# Shaping a nanobody against ribosomal protein uS10

The starting design is a 116-residue nanobody with no confidently placed pose on its target, the small ribosomal subunit protein uS10. Structures and binding effects here are all computed, not measured, and may be mistaken.

Target: MQNQRIRIRLKAFDHRLIDQSTSEIVETAKRTGAQVRGPIPLPTRKERFTILISPHVNKDARDQYEIRTHKRLVDIVKPTEKTVDALMRLDLAAGVDVQISLG

Starting nanobody: QVQLQESGGGLVQAGGSLRLSCAASGNVSNLHTGGWYRQAPGKEREFVAGILGDYPSAADSVKGRFTISRDNAKNTVYLQMNSLKPEDTAVYYCAALDNRTFVTYWGQGTQVTVSS

In silico complex, binder last:
Amino acid sequence: MQNQRIRIRLKAFDHRLIDQSTSEIVETAKRTGAQVRGPIPLPTRKERFTILISPHVNKDARDQYEIRTHKRLVDIVKPTEKTVDALMRLDLAAGVDVQISLG
Amino acid sequence: QVQLQESGGGLVQAGGSLRLSCAASGNVSNLHTGGWYRQAPGKEREFVAGILGDYPSAADSVKGRFTISRDNAKNTVYLQMNSLKPEDTAVYYCAALDNRTFVTYWGQGTQVTVSS
């Protein structure tokens, strides 16, 4: 209870969106008097898949696509009442998956 | 996707008590942060109390009088309001933050009226 922290994991396909959202969280927490550790980039997840461009089975015209999932970790240490209010009001851009846990 | 339903509001005399409940339904598996806000006529919606995991907090104006708690088995957040004052008259809204998507859901509000 006394040493609780808010751990925030962010995932996004667009590195610009994740960095923007991470910055908003960090700045918001700092304004409320909380201590912030990070952001820490985590290993990028890569997934590859093939899409057939032509419906013909024997066509060699194929595209390979790679989806990259960027990840960031932010710890908010010593959250205050203002921190809880600020996080409840924060409006992040779509396309960023945010997971919050308490430790 | 998540629906919040407040209950427990009403009319009460100054010095009295009310207990507000906020029941969550739908995809509730990641609702670990909850809160209560209020809005009096002509004023901005203000923070009343919040609970982050097991860490409760309350605004200075209600500290010592209002207590927030949560029953995880029922997916319900409570606000116990004691020693009520006419200044506490407002529409009370519950809020829940989905800790995975960072989306905040809001209830429709419940009226609390404190008569002098």
């Amino acid at each position: 209870m006394q040493n609780q922290r808010i751990r925030i994991r962010l995932k996004a396909f667009d590195h610009r969106l994740i960095d923007q959202s991470t910055s908003e969280i960090v700045e918001t927490a700092k304004r409320t008097g909380a201590q912030v550790r990070g952001p820490i980039p985590l290993p990028t997840r890569k997934e590859r898949f093939t899409i057939l461009i032509s419906p013909h089975v024997n066509k060699d015209a194929r595209d390979q696509y790679e989806i990259r999932t960027h990840k960031r970790l932010v710890d908010i240490v010593k959250p205050t009442e203002k921190t809880v209010d600020a996080l409840m009001r924060l409006d992040l851009a779509a396309g960023v998956d945010v997971q919050i846990s308490l430790g | 996707q998540v629906q919040l339903q407040e209950s427990g509001g009403g009319l009460v005399q100054a010095g009295g008590s009310l207990r507000l409940s906020c029941a969550a339904s739908g995809n509730v598996s990641n609702l670990h942060t909850g809160g209560w806000y209020r809005q009096a006529p002509g004023k901005e919606r203000e923070f009343v109390a919040g609970i982050l995991g097991d860490y409760p907090s309350a605004a200075d104006s209600v500290k010592g009088r209002f207590t927030i708690s949560r029953d995880n088995a029922k997916n319900t957040v409570y606000l116990q309001m004691n020693s009520l004052k006419p200044e506490d008259t407002a529409v009370y809204y519950c809020a829940a933050l989905d800790n995975r998507t960072f989306v905040t859901y809001w209830g429709q509000g419940t009226q609390v009226t404190v008569s002098s």

Numbering runs sequentially along each chain, not by an antibody scheme. Every change is made to the nanobody, whose binding loops are CDR1, CDR2 and CDR3.

## 1. G53->E

This CDR2 change moves predicted binding upward. A pose now emerges, with the glutamate against target strand residues S101 and L102. Glycine has no side chain, so the added surface and reduced flexibility may both help. This design becomes the current lead.

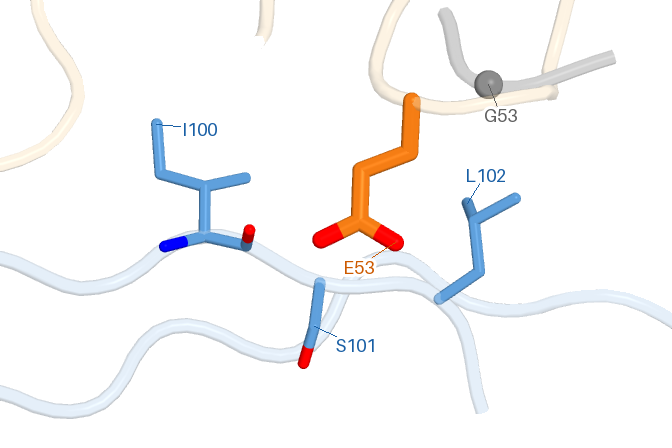
G53->E beside target I100, S101 and L102, with the old side chain gray, the new one orange and target residues blue. Dashes in these pictures mark polar contacts in a single prediction; the text follows the consensus of the predictions, so the two can differ.

## 2. F102->W

This CDR3 variant is predicted to bind about as tightly as the current lead. Phenylalanine lies against a hydrophobic patch of target L87, L90, L92, V98 and I100. Tryptophan keeps those contacts, reaches target I25 and hydrogen-bonds to the backbone of L87 and L90. The extra contacts bring no clear gain, and the lead stands.

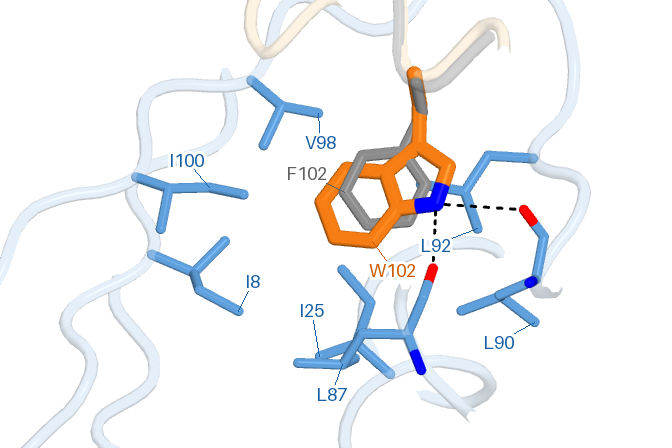
F102->W among target I25, L87, L90, L92, V98 and I100.

## 3. S57->V

This CDR2 change boosts predicted affinity. Serine touches only target E81, while valine also reaches V84 on the same helix. That nonpolar pairing plausibly outweighs the loss of binder Y55's packing and hydrogen bond with target P79. V57 is carried forward.

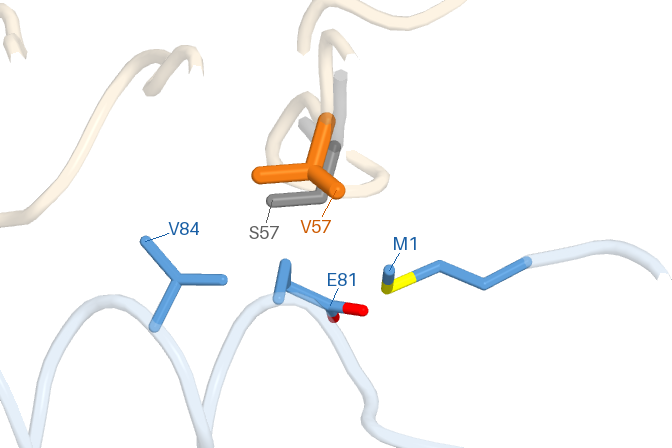
S57->V near target M1, E81 and V84.

## 4. Y55->A and N99->Q

With this pair, predicted binding falls steeply. In the lead, Y55 in CDR2 rests on target Q4 and L102, and N99 in CDR3 on target I100. The variant has no reliable pose, so we cannot separate the effects of removing a ring and lengthening an amide. Neither change is kept.

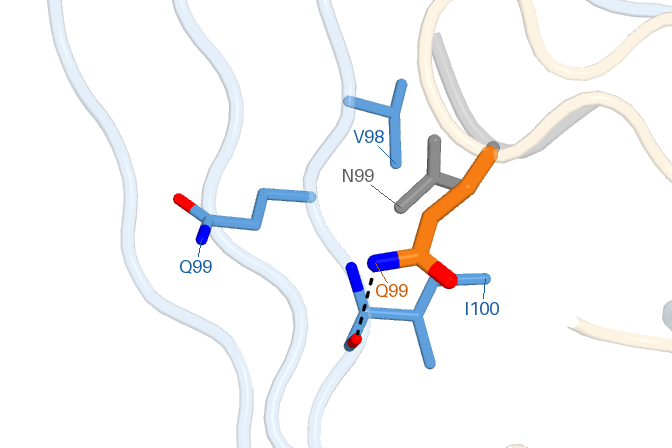
N99->Q near target V98, Q99 and I100.

## 5. T33->W, L52->M and R100->Q

This variant is expected to bind far less tightly than the current lead, and its pose is uncertain. In the lead, T33 in CDR1 meets target M88, L52 in CDR2 meets target I6 and I100, and R100 in CDR3 forms a salt bridge with target D97. Added bulk, a more flexible side chain or the lost charge could each be responsible.

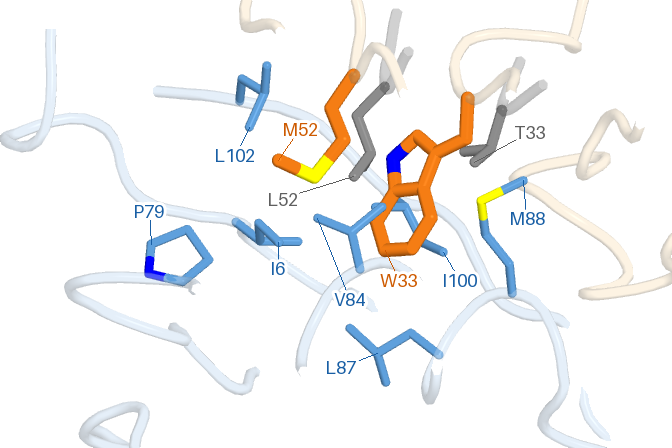
L52->M and T33->W with target I6, M88 and I100.

## 6. G35->N

This CDR1 change severely compromises predicted affinity. Glycine only grazes target M88, and with asparagine the complex no longer settles. There may be little room for a side chain here, or the nanobody's own fold may need glycine.

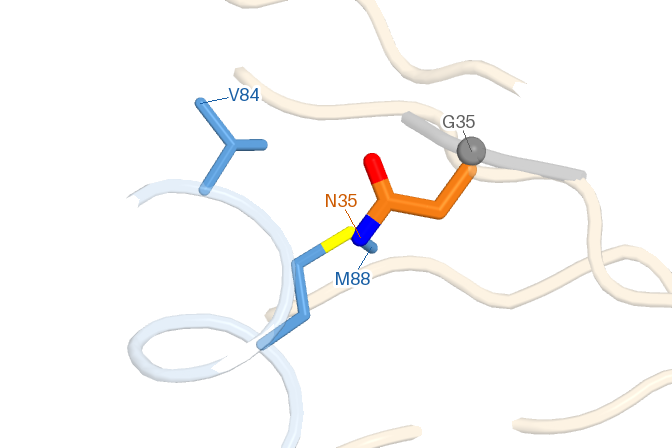
G35->N near target V84 and M88, with the variant laid onto the earlier design's pose.

## 7. G34->M and Y55->F

Here computed binding moves downward. Methionine in CDR1 brushes target M88 as lightly as glycine does, and phenylalanine keeps tyrosine's contacts with target Q4 and L102. Elsewhere, binder N99 gains target Q99, but binder R100 loses its salt bridge and binder T104 its packing on target M88. Those losses may explain the decline, and the lead is unchanged.

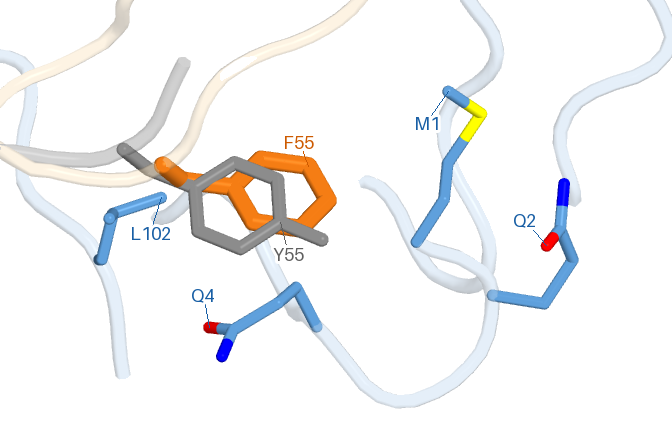
Y55->F near target M1, Q2, Q4 and L102.

## 8. N99->Q and F102->W

This CDR3 variant is predicted to bind more tightly than the current lead. Glutamine keeps asparagine's contact with target I100. Tryptophan covers the same hydrophobic patch as phenylalanine and adds hydrogen bonding to the backbone of target L87 and L90, which its ring NH makes possible. Binder Y55 regains target P79, while binder T104 leaves target M88.

Tryptophan alone was neutral on an earlier lead, and glutamine has not been tried alone, so the credit belongs to the pair. Both are carried forward.

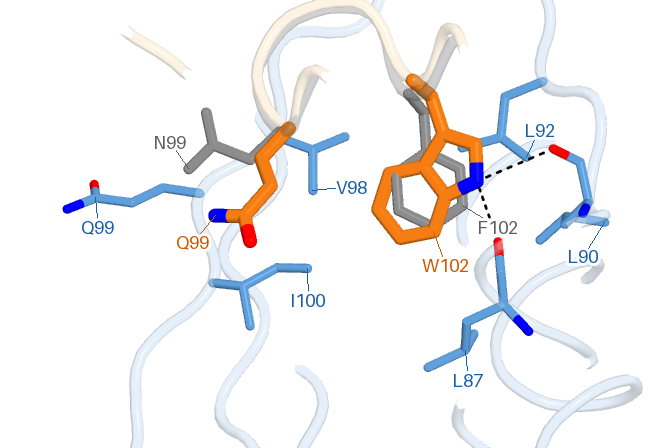
F102->W and N99->Q with target L87, L90, L92, V98 and I100.

## 9. H32->A and Y55->A

These changes sharply weaken predicted affinity and leave no dependable pose. H32 in CDR1 has no stable target contact in the lead, whereas Y55 lies against target P79 and L102 and hydrogen-bonds to the P79 backbone. The tyrosine is the more visible loss, though histidine could help shape its loop.

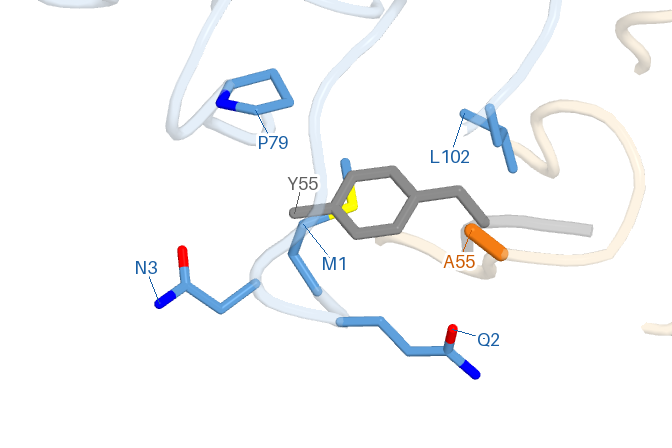
Y55->A near target M1, Q2, N3, P79 and L102.

## 10. A58->Y

For this CDR2 change, the predicted direction is downward. Tyrosine, like alanine, only skims target E81, so the large ring finds little to bury against. Binder T104 regains target M88, and the contacts do not explain the decline. Alanine stays.

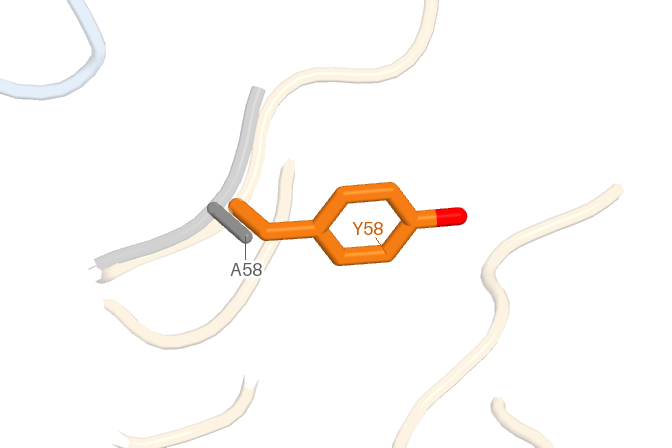
A58->Y, with no target residue close enough to be drawn.

## 11. Y55->A

This variant is modelled as binding less tightly than the current lead. Tyrosine's packing and its hydrogen bond to target P79 give way to faint contacts with target M1, Q4 and L102. In this setting the tyrosine appears useful, and it is retained. The drop is milder than in design 9, suggesting that H32->A did additional harm there.

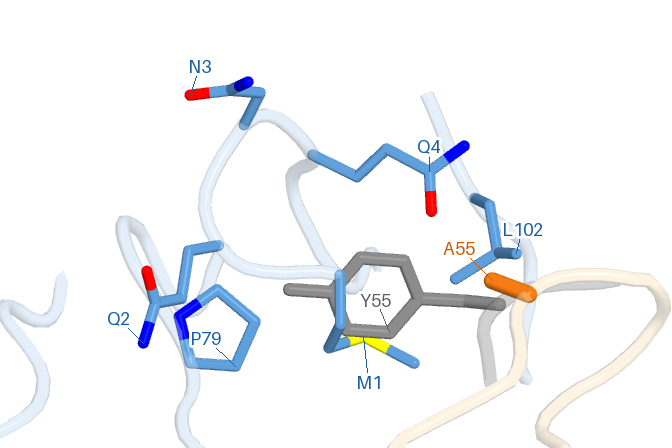
Y55->A with target M1, Q4, P79 and L102.

## 12. G34->L

This CDR1 change reduces predicted affinity. Leucine makes no more of target M88 than glycine does, and the design slips even though binder Q99 gains packing on target V98 and a hydrogen bond to the backbone of target I100. As with methionine in design 7, bulk adds no real packing here, and it may strain the backbone. Glycine stays.

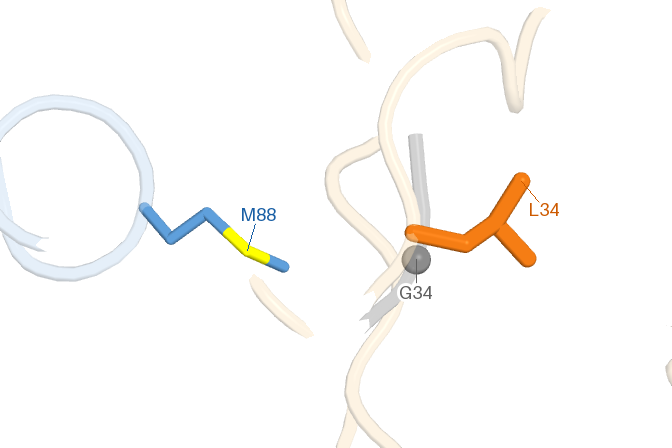
G34->L beside target M88.

## 13. Y55->A, A58->Y and R100->S

Computed binding drops a long way, and the pose becomes unreliable. Two of these changes are already unfavorable singly, and serine cannot replace arginine's salt bridge with target D97. Their individual shares are unclear, and none is kept.

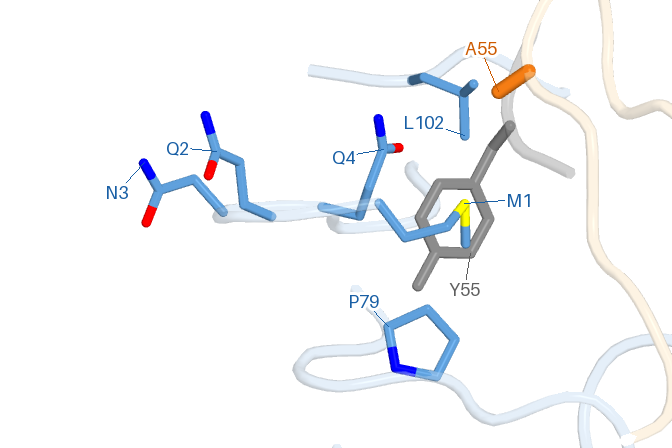
Y55->A near target M1, Q4, P79 and L102.

## 14. Y55->A, P56->T and A58->Y

This CDR2 variant is expected to bind much more weakly than the current lead, again without a settled pose. Binder P56 has no lasting target contact, but proline restrains a backbone. Replacing it may loosen a loop that also loses tyrosine's hold on target P79 and L102.

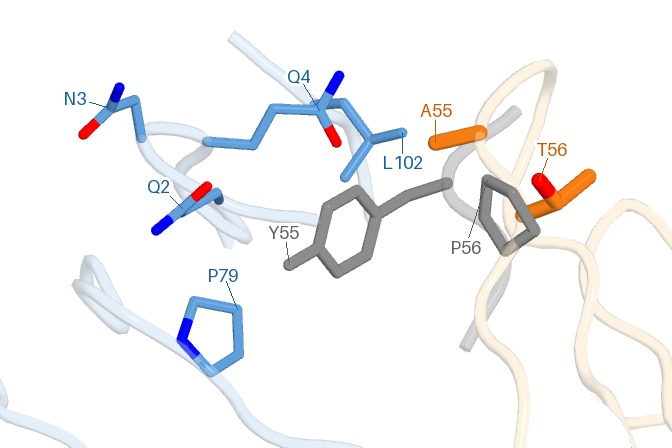
Y55->A and P56->T near target Q4, P79 and L102.

## 15. L52->W and D54->E

This CDR2 pair greatly compromises predicted affinity, and no clear pose remains. In the lead, L52 nestles against target I6 and I100, while D54 just reaches target L102. Tryptophan may be too large for leucine's space, though the longer acid could contribute. The lead stands.

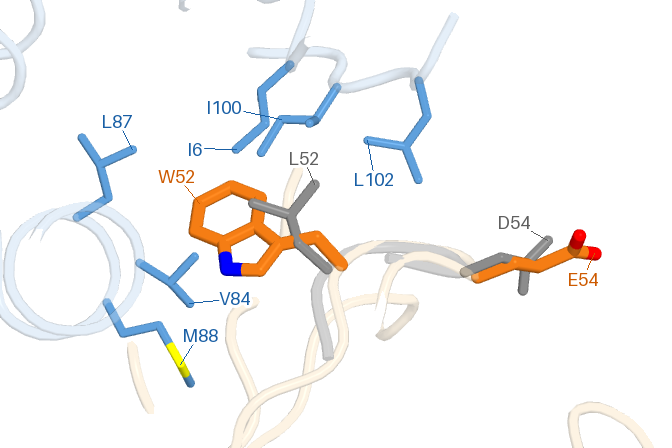
L52->W and D54->E with target I6, I100 and L102.

## 16. H32->A, T33->I and Y55->A

Predicted binding moves strongly upward. A32 packs against target I100, where histidine had no stable contact. I33 keeps threonine's contact with target M88, and A55 meets target M1 in place of P79 and L102. Nearby, binder L52 gains target L102, binder E53 hydrogen-bonds to that residue's backbone, and binder V57 reaches target M1.

Design 9 differs only in retaining T33, so isoleucine makes the difference in this background. Being nonpolar, it probably suits methionine better than threonine does, and the two alanines may then let the loops sit closer. T33->I is never tested alone, so whether it needs them is unknown. All three changes are kept.

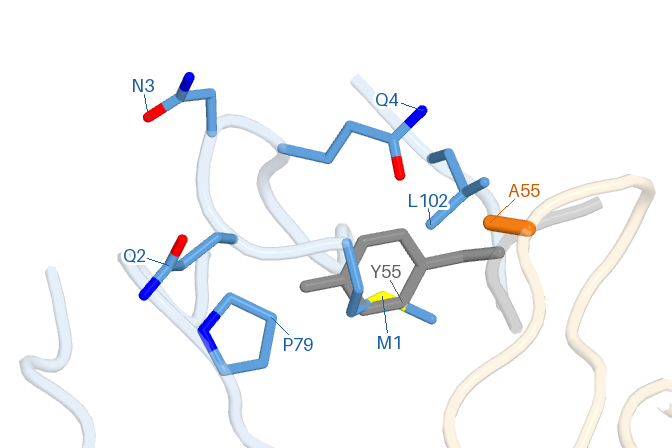
Y55->A beside target M1, Q4, P79 and L102.

## What this target favors

Design 16 is the best overall, with a confident modelled interface and far better predicted binding than the start. It carries H32->A, T33->I, G53->E, Y55->A, S57->V, N99->Q and F102->W.

Final nanobody: QVQLQESGGGLVQAGGSLRLSCAASGNVSNLAIGGWYRQAPGKEREFVAGILEDAPVAADSVKGRFTISRDNAKNTVYLQMNSLKPEDTAVYYCAALDQRTWVTYWGQGTQVTVSS

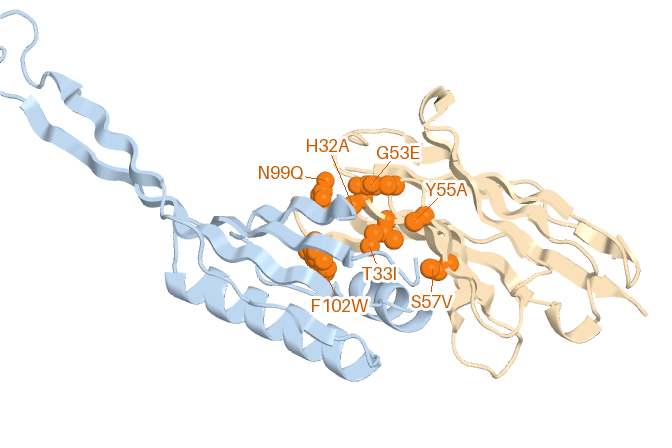
The final complex, with the target pale blue, the binder pale orange and side chains that differ from the start as orange spheres.

The predictions favor covering a largely hydrophobic surface between a target helix and its neighboring strands. An aromatic at binder position 102 covers target L87, L90, L92, V98 and I100, with tryptophan favored alongside binder Q99. Compact nonpolar side chains suit the rest: binder I33 on target M88, V57 on V84, L52 on I6 and I100, and A32 on I100.

Polar contacts border this core. Binder E53, Q99 and T104 hydrogen-bond to the backbone of target L102, I100 and M88, respectively. The framework contributes too, with Y37 hydrogen-bonding to target D85, R45 to target R89 through backbone, and F47 lying along the helix.

On the binder, the predictions argue against replacing glycine with bulkier residues at 34 or 35, against tyrosine at 58 and, less certainly, against tryptophan at 33 or 52. They favor keeping Y55 unless its removal comes with A32 and I33.